Mutations in a 72-residue minibinder for the pyridoxal phosphate homeostasis protein

The target was the pyridoxal phosphate homeostasis protein from Gammaproteobacteria, in a sequence that may be one domain of it.

Target sequence: MNLETYKSIKSNLNGTCLVAVSKKHSVEKIMALYNEGHRDFGENFIQELVEKKKQLPKDINWHFLGNIQTNKIKLIAQHSSLIQSVGRTKVYNHLLKTGLEKEINILLQLKLGHEDTKSGLTEKEIINIIEHHPEDSNVKVCGLMGITENNISETERAVQFDQCNNLYNRIRVMNKNIEILSLGMSNDWEDAVKHGSTMIRIGTKIFGKRK

Starting minibinder sequence: MRFRIRFRSRRERRRFRRFVEELAEFAREYFRRKLKRLRKRRKTPEGERELQRIKQQRLEVGEEIAELFKQL

Computed backbone of the complex, before any changes:
């Protein structure tokens, strides 16, 4: 656990939200950050999220960041404050049909790069979703999320950040709830913020290695 | 088509950002009202064409607003 790194990052954020990515880290490490006043934590696996939620304060905002399996959509929606990884139209459509009474807050994940196996929606798919989103739904489209490619130059990464920021600003005229651009992780969060990110996701830089 | 604004100060940059934010909000409300009115009207071929035209205008305005944000 590196509380000095946490405090340094927080002091350099000006309105940008920090999500502490707690996957594979202990409840004790999460409580240490909670006691510093932190409330936004991210998990990649719904069973781990649910188990941690049972043991931790109820005012934590849990972000779901991982791959969404169709059969777990209702469970993810039930336990998450924000689902950031909605990267397939099928997942979005199932979220509309969960029957849950609570508000379901989501980000649409934009596909960055060219790999066929990489998660994410195309720009066309995102615009279509927002255009046809039901006004009376308990699902709230709150913005976009992006994960840049591995092993690309800083210049290429800036292009991908700009792609996300450009789409985010283009779609804001379509829906007042579009307020979140989730970009940037441990090694690139400063550049992501410079390119318009409103939310960053940082794990091992804060929590250290597992154990 | 595309130009680069140079800001003389951080205050000037913040004022420009606020201006663009206000434009985005104004545009959003304008299109929301217009599309709501069009959707309430009887569905005719003319009404559907107008609806699609206004949706296209909204996308084009969004692109202009994104270009303004790019200046920051």
């Amino acid at each position: 656990m590196n509380l000095e790194t946490y405090k340094s990052i927080k002091s350099n954020l000006n309105g940008t939200c920090l999500v502490a990515v707690s996957k594979k880290h202990s409840v004790e490490k999460i409580m240490a950050l909670y006691n510093e006043g932190h409330r936004d934590f991210g998990e990649n696996f719904i069973q781990e999220l649910v188990e941690k939620k049972k043991q931790l304060p109820k005012d934590i905002n849990w972000h779901f960041l991982g791959n969404i399996q169709t059969n777990k959509i209702k469970l993810i929606a039930q336990h998450s404050s924000l689902i950031q990884s909605v990267g397939r139209t099928k997942v979005y459509n199932h979220l509309l049909k969960t029957g849950l009474e609570k508000e379901i807050n989501i980000l649409l994940q934009l596909k960055l790069g060219h790999e066929d196996t990489k998660s994410g929606l195309t720009e066309k798919e995102i615009i279509n979703i927002i255009e046809h989103h039901p006004e009376d739904s308990n699902v709230k489209v709150c913005g976009l999320m992006g994960i840049t490619e591995n092993n690309i130059s800083e210049t290429e990464r800036a292009v991908q950040f700009d792609q996300c920021n450009n789409l985010y600003n283009r779609i804001r005229v379509m829906n007042k709830n579009i307020e979140i651009l989730s970009l940037g992780m441990s090694n690139d969060w400063e550049d992501a913020v410079k390119h318009g990110s409103t939310m960053i996701r940082i794990g091992t830089k804060i929590f250290g290695k597992r154990k | 088509m595309r130009f680069r604004i140079r800001f003389r100060s951080r205050r000037e940059r913040r004022r420009f950002r606020r201006f663009v934010e206000e434009l985005a909000e104004f545009a959003r409300e304008y299109f929301r009202r217009k599309l709501k009115r069009l959707r309430k009207r009887r569905k005719t071929p003319e009404g559907e064409r107008e609806l699609q035209r206004i949706k296209q205008q909204r996308l084009e305005v969004g692109e202009e607003i994104a270009e303004l944000f790019k200046q920051l």

The structures and effects described here were computed with a structure prediction model, not measured, and may not reflect real binding.

1. The first round combined two mutations of the starting design, R28Q in helix 1 and G62W in helix 2. The modelled interface deteriorated severely, and the starting design remained the reference. In it, the side chain of binder R28 hydrogen-bonded to the backbone of target R172 and packed against target V173, N175 and K176, while G62 only grazed N169, R170 and V173. The double mutant gave no reliable placement, so its new contacts cannot be read. One possible reason is that the large tryptophan did not fit where glycine had been, but the round does not separate the two mutations.

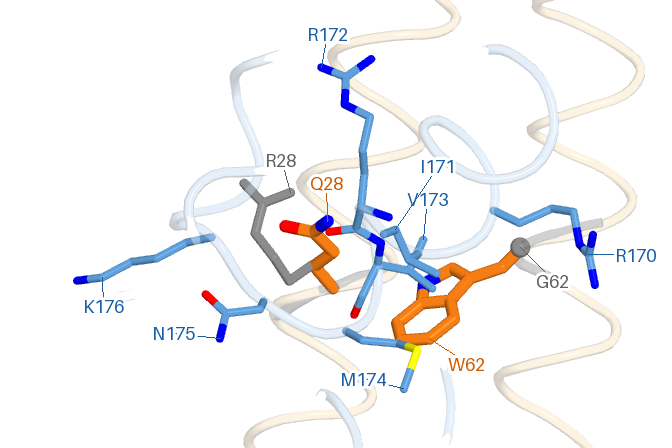
R28Q and G62W laid onto the earlier design's pose, with the old side chains gray, the new ones orange and target residues R170 to K176 blue. Throughout, dashed lines are the polar contacts of just the one model drawn; the description keeps to bonds found in a majority of the models.

2. The second round made a single mutation in helix 1, A24L. It scored above the reference and replaced it. Alanine had made only marginal contact with target V173, whereas leucine packed against both R172 and V173. Nearby, binder R28 lost its packing on N175 and now lay close to the like-charged R172. The gain probably came from the larger hydrophobic side chain, which covered more of the target surface.

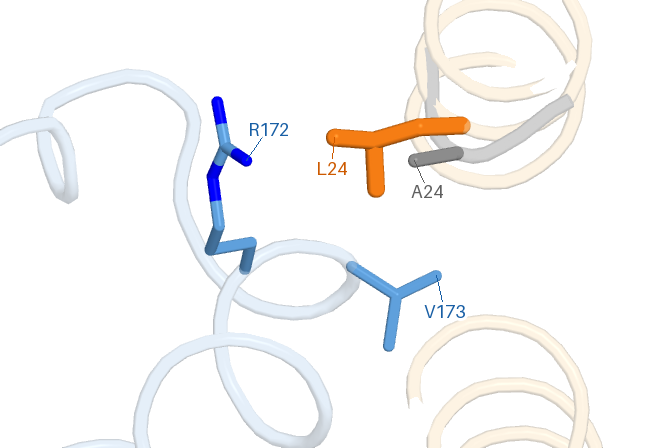
A24L, shown with target residues R172 and V173.

3. In the third round, E63Q was introduced in helix 2. The predicted effect was close to nil, and the reference, with L24, was kept. Binder E63 packed against target R170, and Q63 did the same. Glutamine is similar in size to glutamate but uncharged, so the negative charge probably contributed little here; no salt bridge to R170 had been present in the reference.

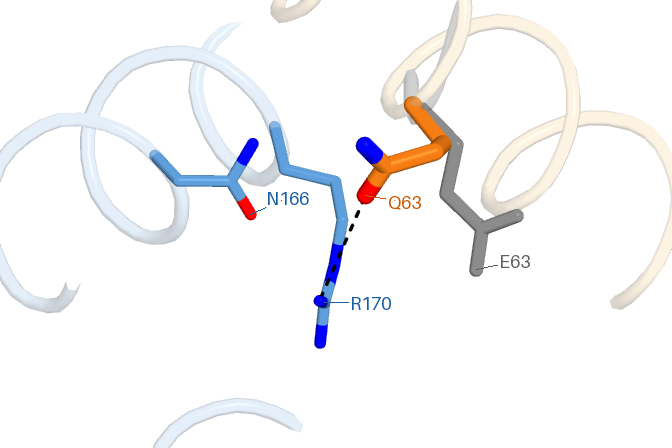
E63Q, shown with target residues N166 and R170.

4. Round four paired R32V in helix 1 with K55H in helix 2. The pair scored below the reference, which was retained. Residue 32 had no steady contact with the target before or after. Binder K55, by contrast, had packed against target E131 and formed a salt bridge with it; H55 kept the packing but lost the salt bridge. The salt bridge from binder R58 to E131 disappeared as well, while F31 gained packing on V173. Histidine is often uncharged, which may make it a weaker partner than lysine for an acidic residue.

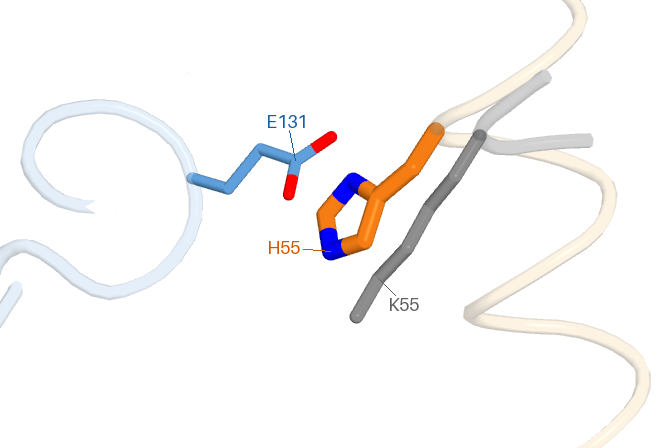
K55H, shown with target residue E131.

5. The fifth round tested E25V in helix 1. It left the prediction essentially unchanged, and the reference stood. Neither the glutamate nor the valine made steady contact with the target. A change of both charge and polarity therefore had little to act on at the interface, which plausibly accounts for the flat result.

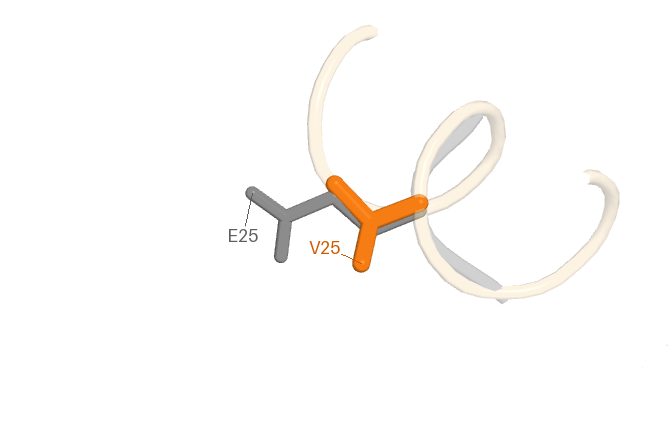
E25V, with no target residue close enough to be drawn.

6. Round six replaced an aromatic residue near the end of helix 2, F69Q. This single mutation was predicted to impair binding strongly, and it was not carried forward. Both F69 and Q69 packed against target N169. Binder K70 gained a hydrogen bond to N166, but A66 lost its packing on R170. The new hydrogen bond did not compensate. The likely cause is the loss of a large hydrophobic aromatic side chain, for which the smaller, polar glutamine was a poor substitute.

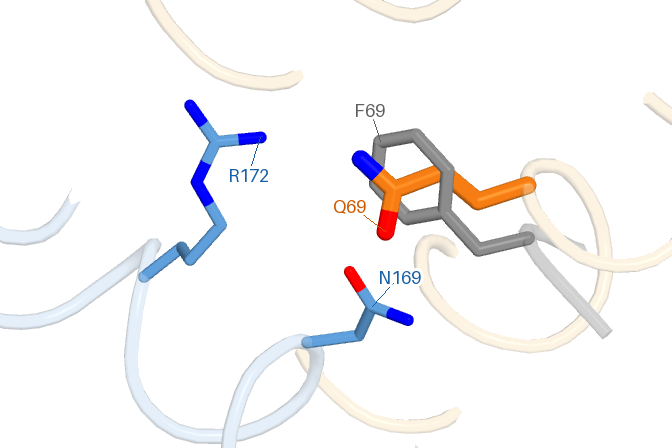
F69Q, shown with target residues N169 and R172.

7. In round seven, L24E and R28Y were made together in helix 1. The modelled interface deteriorated severely, and the reference was unchanged. E24 formed a salt bridge with target R172 but gave up the packing of L24 on V173. Y28 lost the hydrogen bond to the backbone of R172, though it packed against V173, M174, N175 and K176. Binder A27 also gained contact with V173. A charged side chain may suit position 24 less well than a hydrophobic one, but the two mutations were not tested apart.

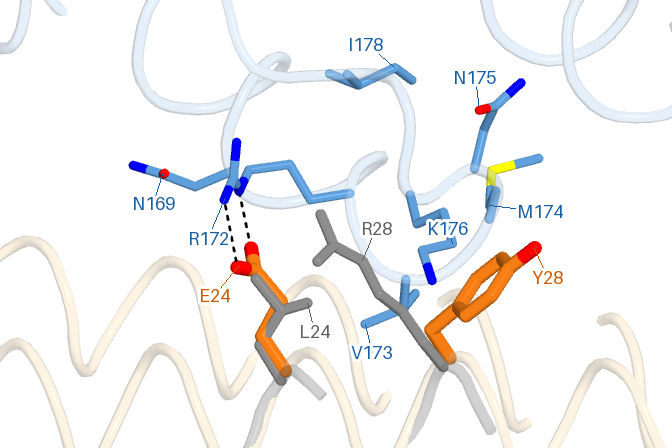
L24E and R28Y, shown with target residues N169, R172, V173, M174, N175, K176 and I178.

8. The eighth round changed the same two positions differently, to L24V and R28I. This pair scored level with the reference, which was kept. V24 still packed against target R172 but no longer against V173, a contact that binder A27 picked up. I28 packed on V173 and K176 without the hydrogen bond to the backbone of R172. Removing the arginine also removed a like charge near R172, and that relief may have offset the lost hydrogen bond.

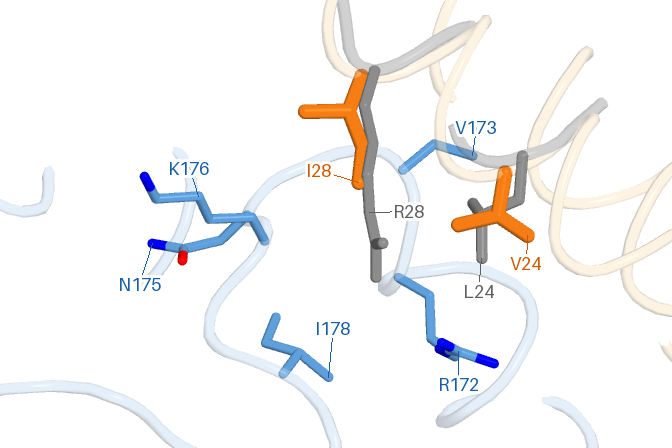
L24V and R28I, shown with target residues R172, V173, N175, K176 and I178.

9. Round nine joined R28Y in helix 1 to A66N in helix 2. The predicted effect was negative, and neither mutation was retained. Y28 again exchanged the hydrogen bond to the backbone of R172 for packing on V173, M174, N175 and K176. N66 hydrogen-bonded to target N166 and N169 and packed against both, as well as against R170, where A66 had packed only on N169 and R170. Binder E63 also gained a salt bridge with R170. On paper the contacts increased, so they do not explain the lower ranking.

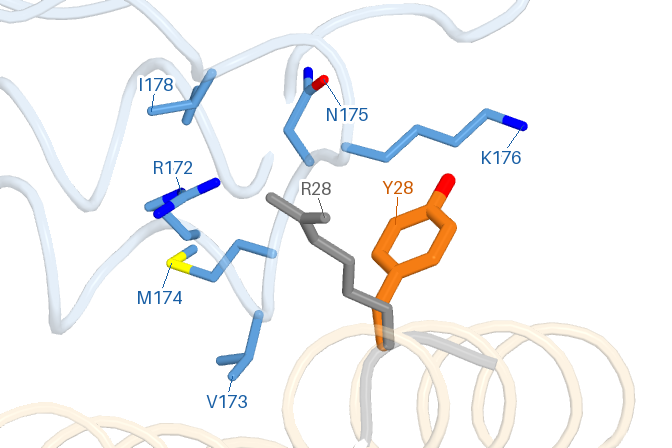
R28Y, shown with target residues R172, V173, M174, N175, K176 and I178.

10. The tenth round combined L24P in helix 1 with K55E in helix 2. It ranked below the reference, which stayed in place. The binder settled in a different pose, in which P24 and E55 had no steady contact with the target. The packing of L24 on R172 and V173 was lost, as were the packing and salt bridge of K55 with E131. Glutamate carries the same charge as E131 and would be expected to repel it, although the share of each mutation is unknown.

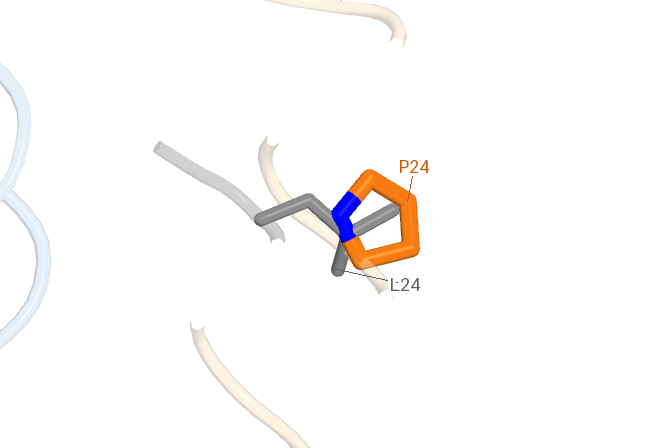
L24P, with the old binder laid onto the new pose and no target residue close enough to be drawn.

11. Round eleven introduced L59A and G62L, both in helix 2. Together they were predicted to impair binding severely, and the reference was not replaced. L59 had packed against target I127, and G62 had lain at the margin of N169, R170 and V173. In the variant the pose shifted, and neither A59 nor L62 held steady contact. Shrinking the hydrophobic side chain at 59 may have removed useful packing, but the effect of adding bulk at 62 cannot be separated from it.

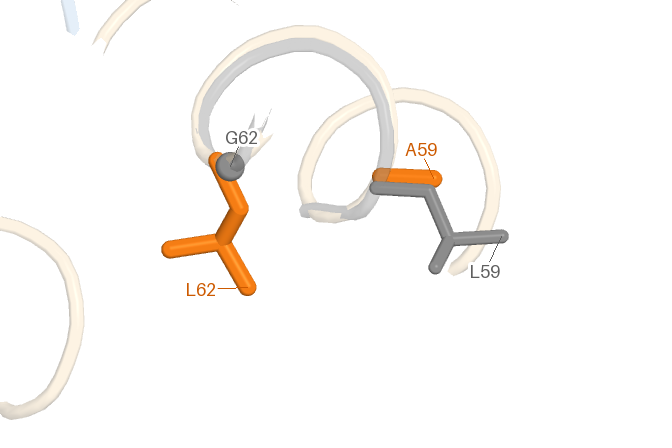
L59A and G62L, with the old binder laid onto the new pose and no target residue close enough to be drawn.

12. In round twelve, G62A was combined with E63Q in helix 2. The modelled interface improved, and this design became the new reference. A62 packed against target R170 and V173, which G62 had only skimmed, while Q63 kept no more than slight contact with R170. Binder A66 moved its packing from N169 to N166 and kept R170. Since E63Q alone had been nearly neutral, the small methyl group of A62 is the likelier source of the gain, though G62A was not tested by itself.

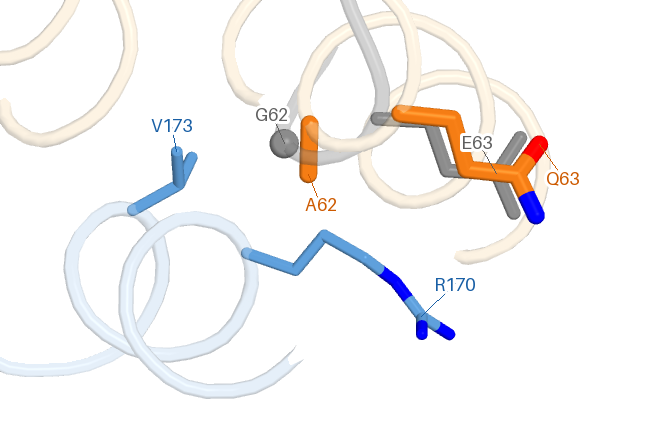
G62A and E63Q, shown with target residues R170 and V173.

13. Round thirteen returned to helix 2 with K55L alone. It scored far below the reference, which was kept. L55 scarcely reached target E131, and the salt bridge of K55 was gone. The salt bridges from binder R39 to E131 and from E21 to R172 were lost too, while R28 gained one with E179 and A66 shifted from N166 back to N169. The likely reason is that leucine, having no charge, cannot pair with the acidic E131.

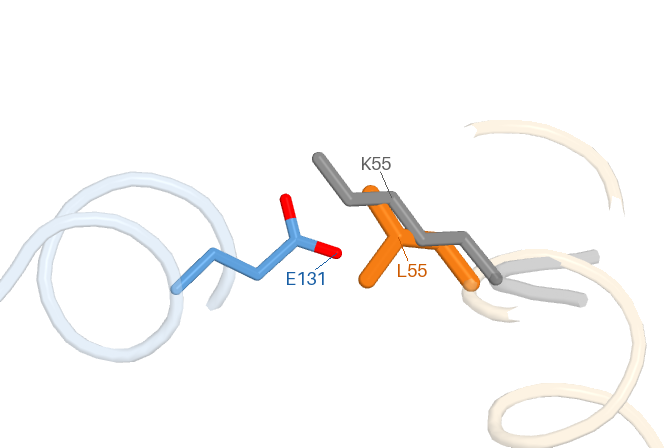
K55L, shown with target residue E131.

14. The fourteenth round changed two arginines of helix 1, R15A and R32H. The prediction barely moved, and the reference was carried on. Neither position had steady contact with the target, before or after. Their distance from the interface probably explains why losing or weakening a positive charge made so little difference.

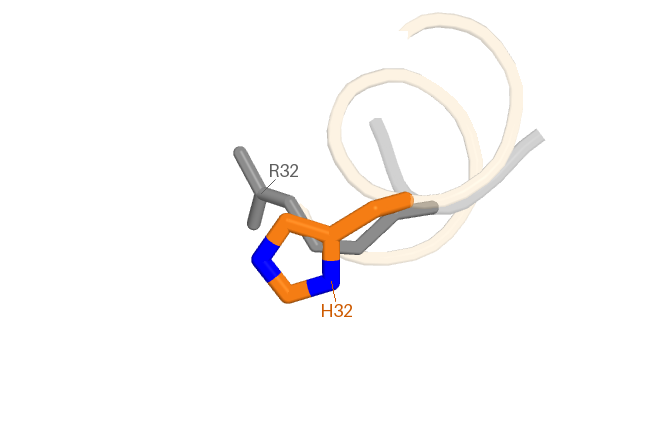
R32H, with no target residue close enough to be drawn.

15. The fifteenth round tested E22A in helix 1. It performed on a par with the reference and was not adopted. E22 had no steady contact with the target, and neither did A22, so the loss of its charge would be expected to matter little.

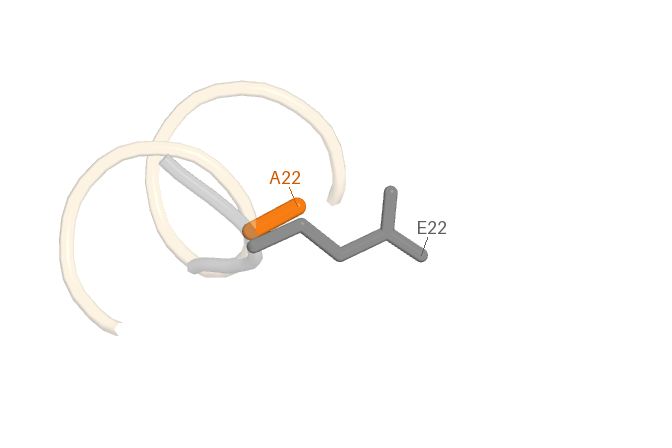
E22A, with no target residue close enough to be drawn.

The overall best was therefore the design from round twelve, carrying A24L, G62A and E63Q. It ranked far above the starting design, and its interface was predicted with confidence.

Final minibinder sequence: MRFRIRFRSRRERRRFRRFVEELLEFAREYFRRKLKRLRKRRKTPEGERELQRIKQQRLEVAQEIAELFKQL

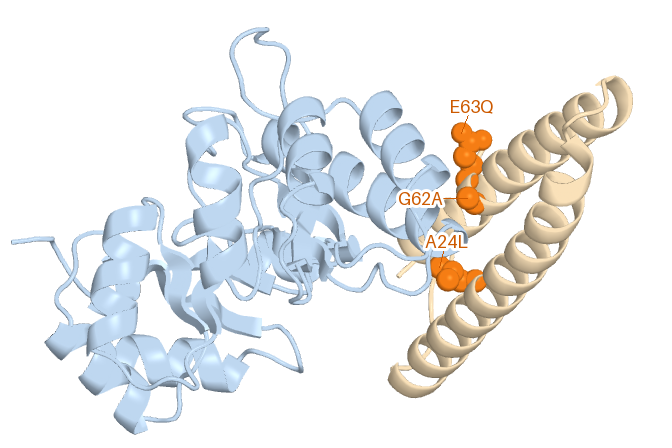
The whole final complex, with the target pale blue, the binder pale orange and the side chains that differ from the start as orange spheres.

For this target, the predictions favor two helices that combine hydrophobic packing with well-placed charge. Position 24 favors a hydrophobic side chain against R172 and V173: leucine helped, and valine was tolerated alongside R28I, whereas glutamate and proline appeared only in losing pairs. Position 55 favors lysine facing E131; histidine, glutamate and leucine all ranked lower, with leucine the only one tested alone. R39 and R58 also pair with E131, and E21 with R172, but these three were never mutated. Position 69 favors phenylalanine over glutamine. Position 62 appears to want a small side chain such as alanine, since tryptophan and leucine both occurred in strongly losing pairs. L59 may be worth keeping, though its loss was tested only together with G62L. At position 28, arginine is a sound default, isoleucine was tolerated in a pair, and tyrosine did poorly in two. Position 63 accepts glutamine. Added polar contacts are no guarantee of a better prediction, as rounds seven and nine showed, and changes at positions 15, 22, 25 and 32, away from the target, offer little.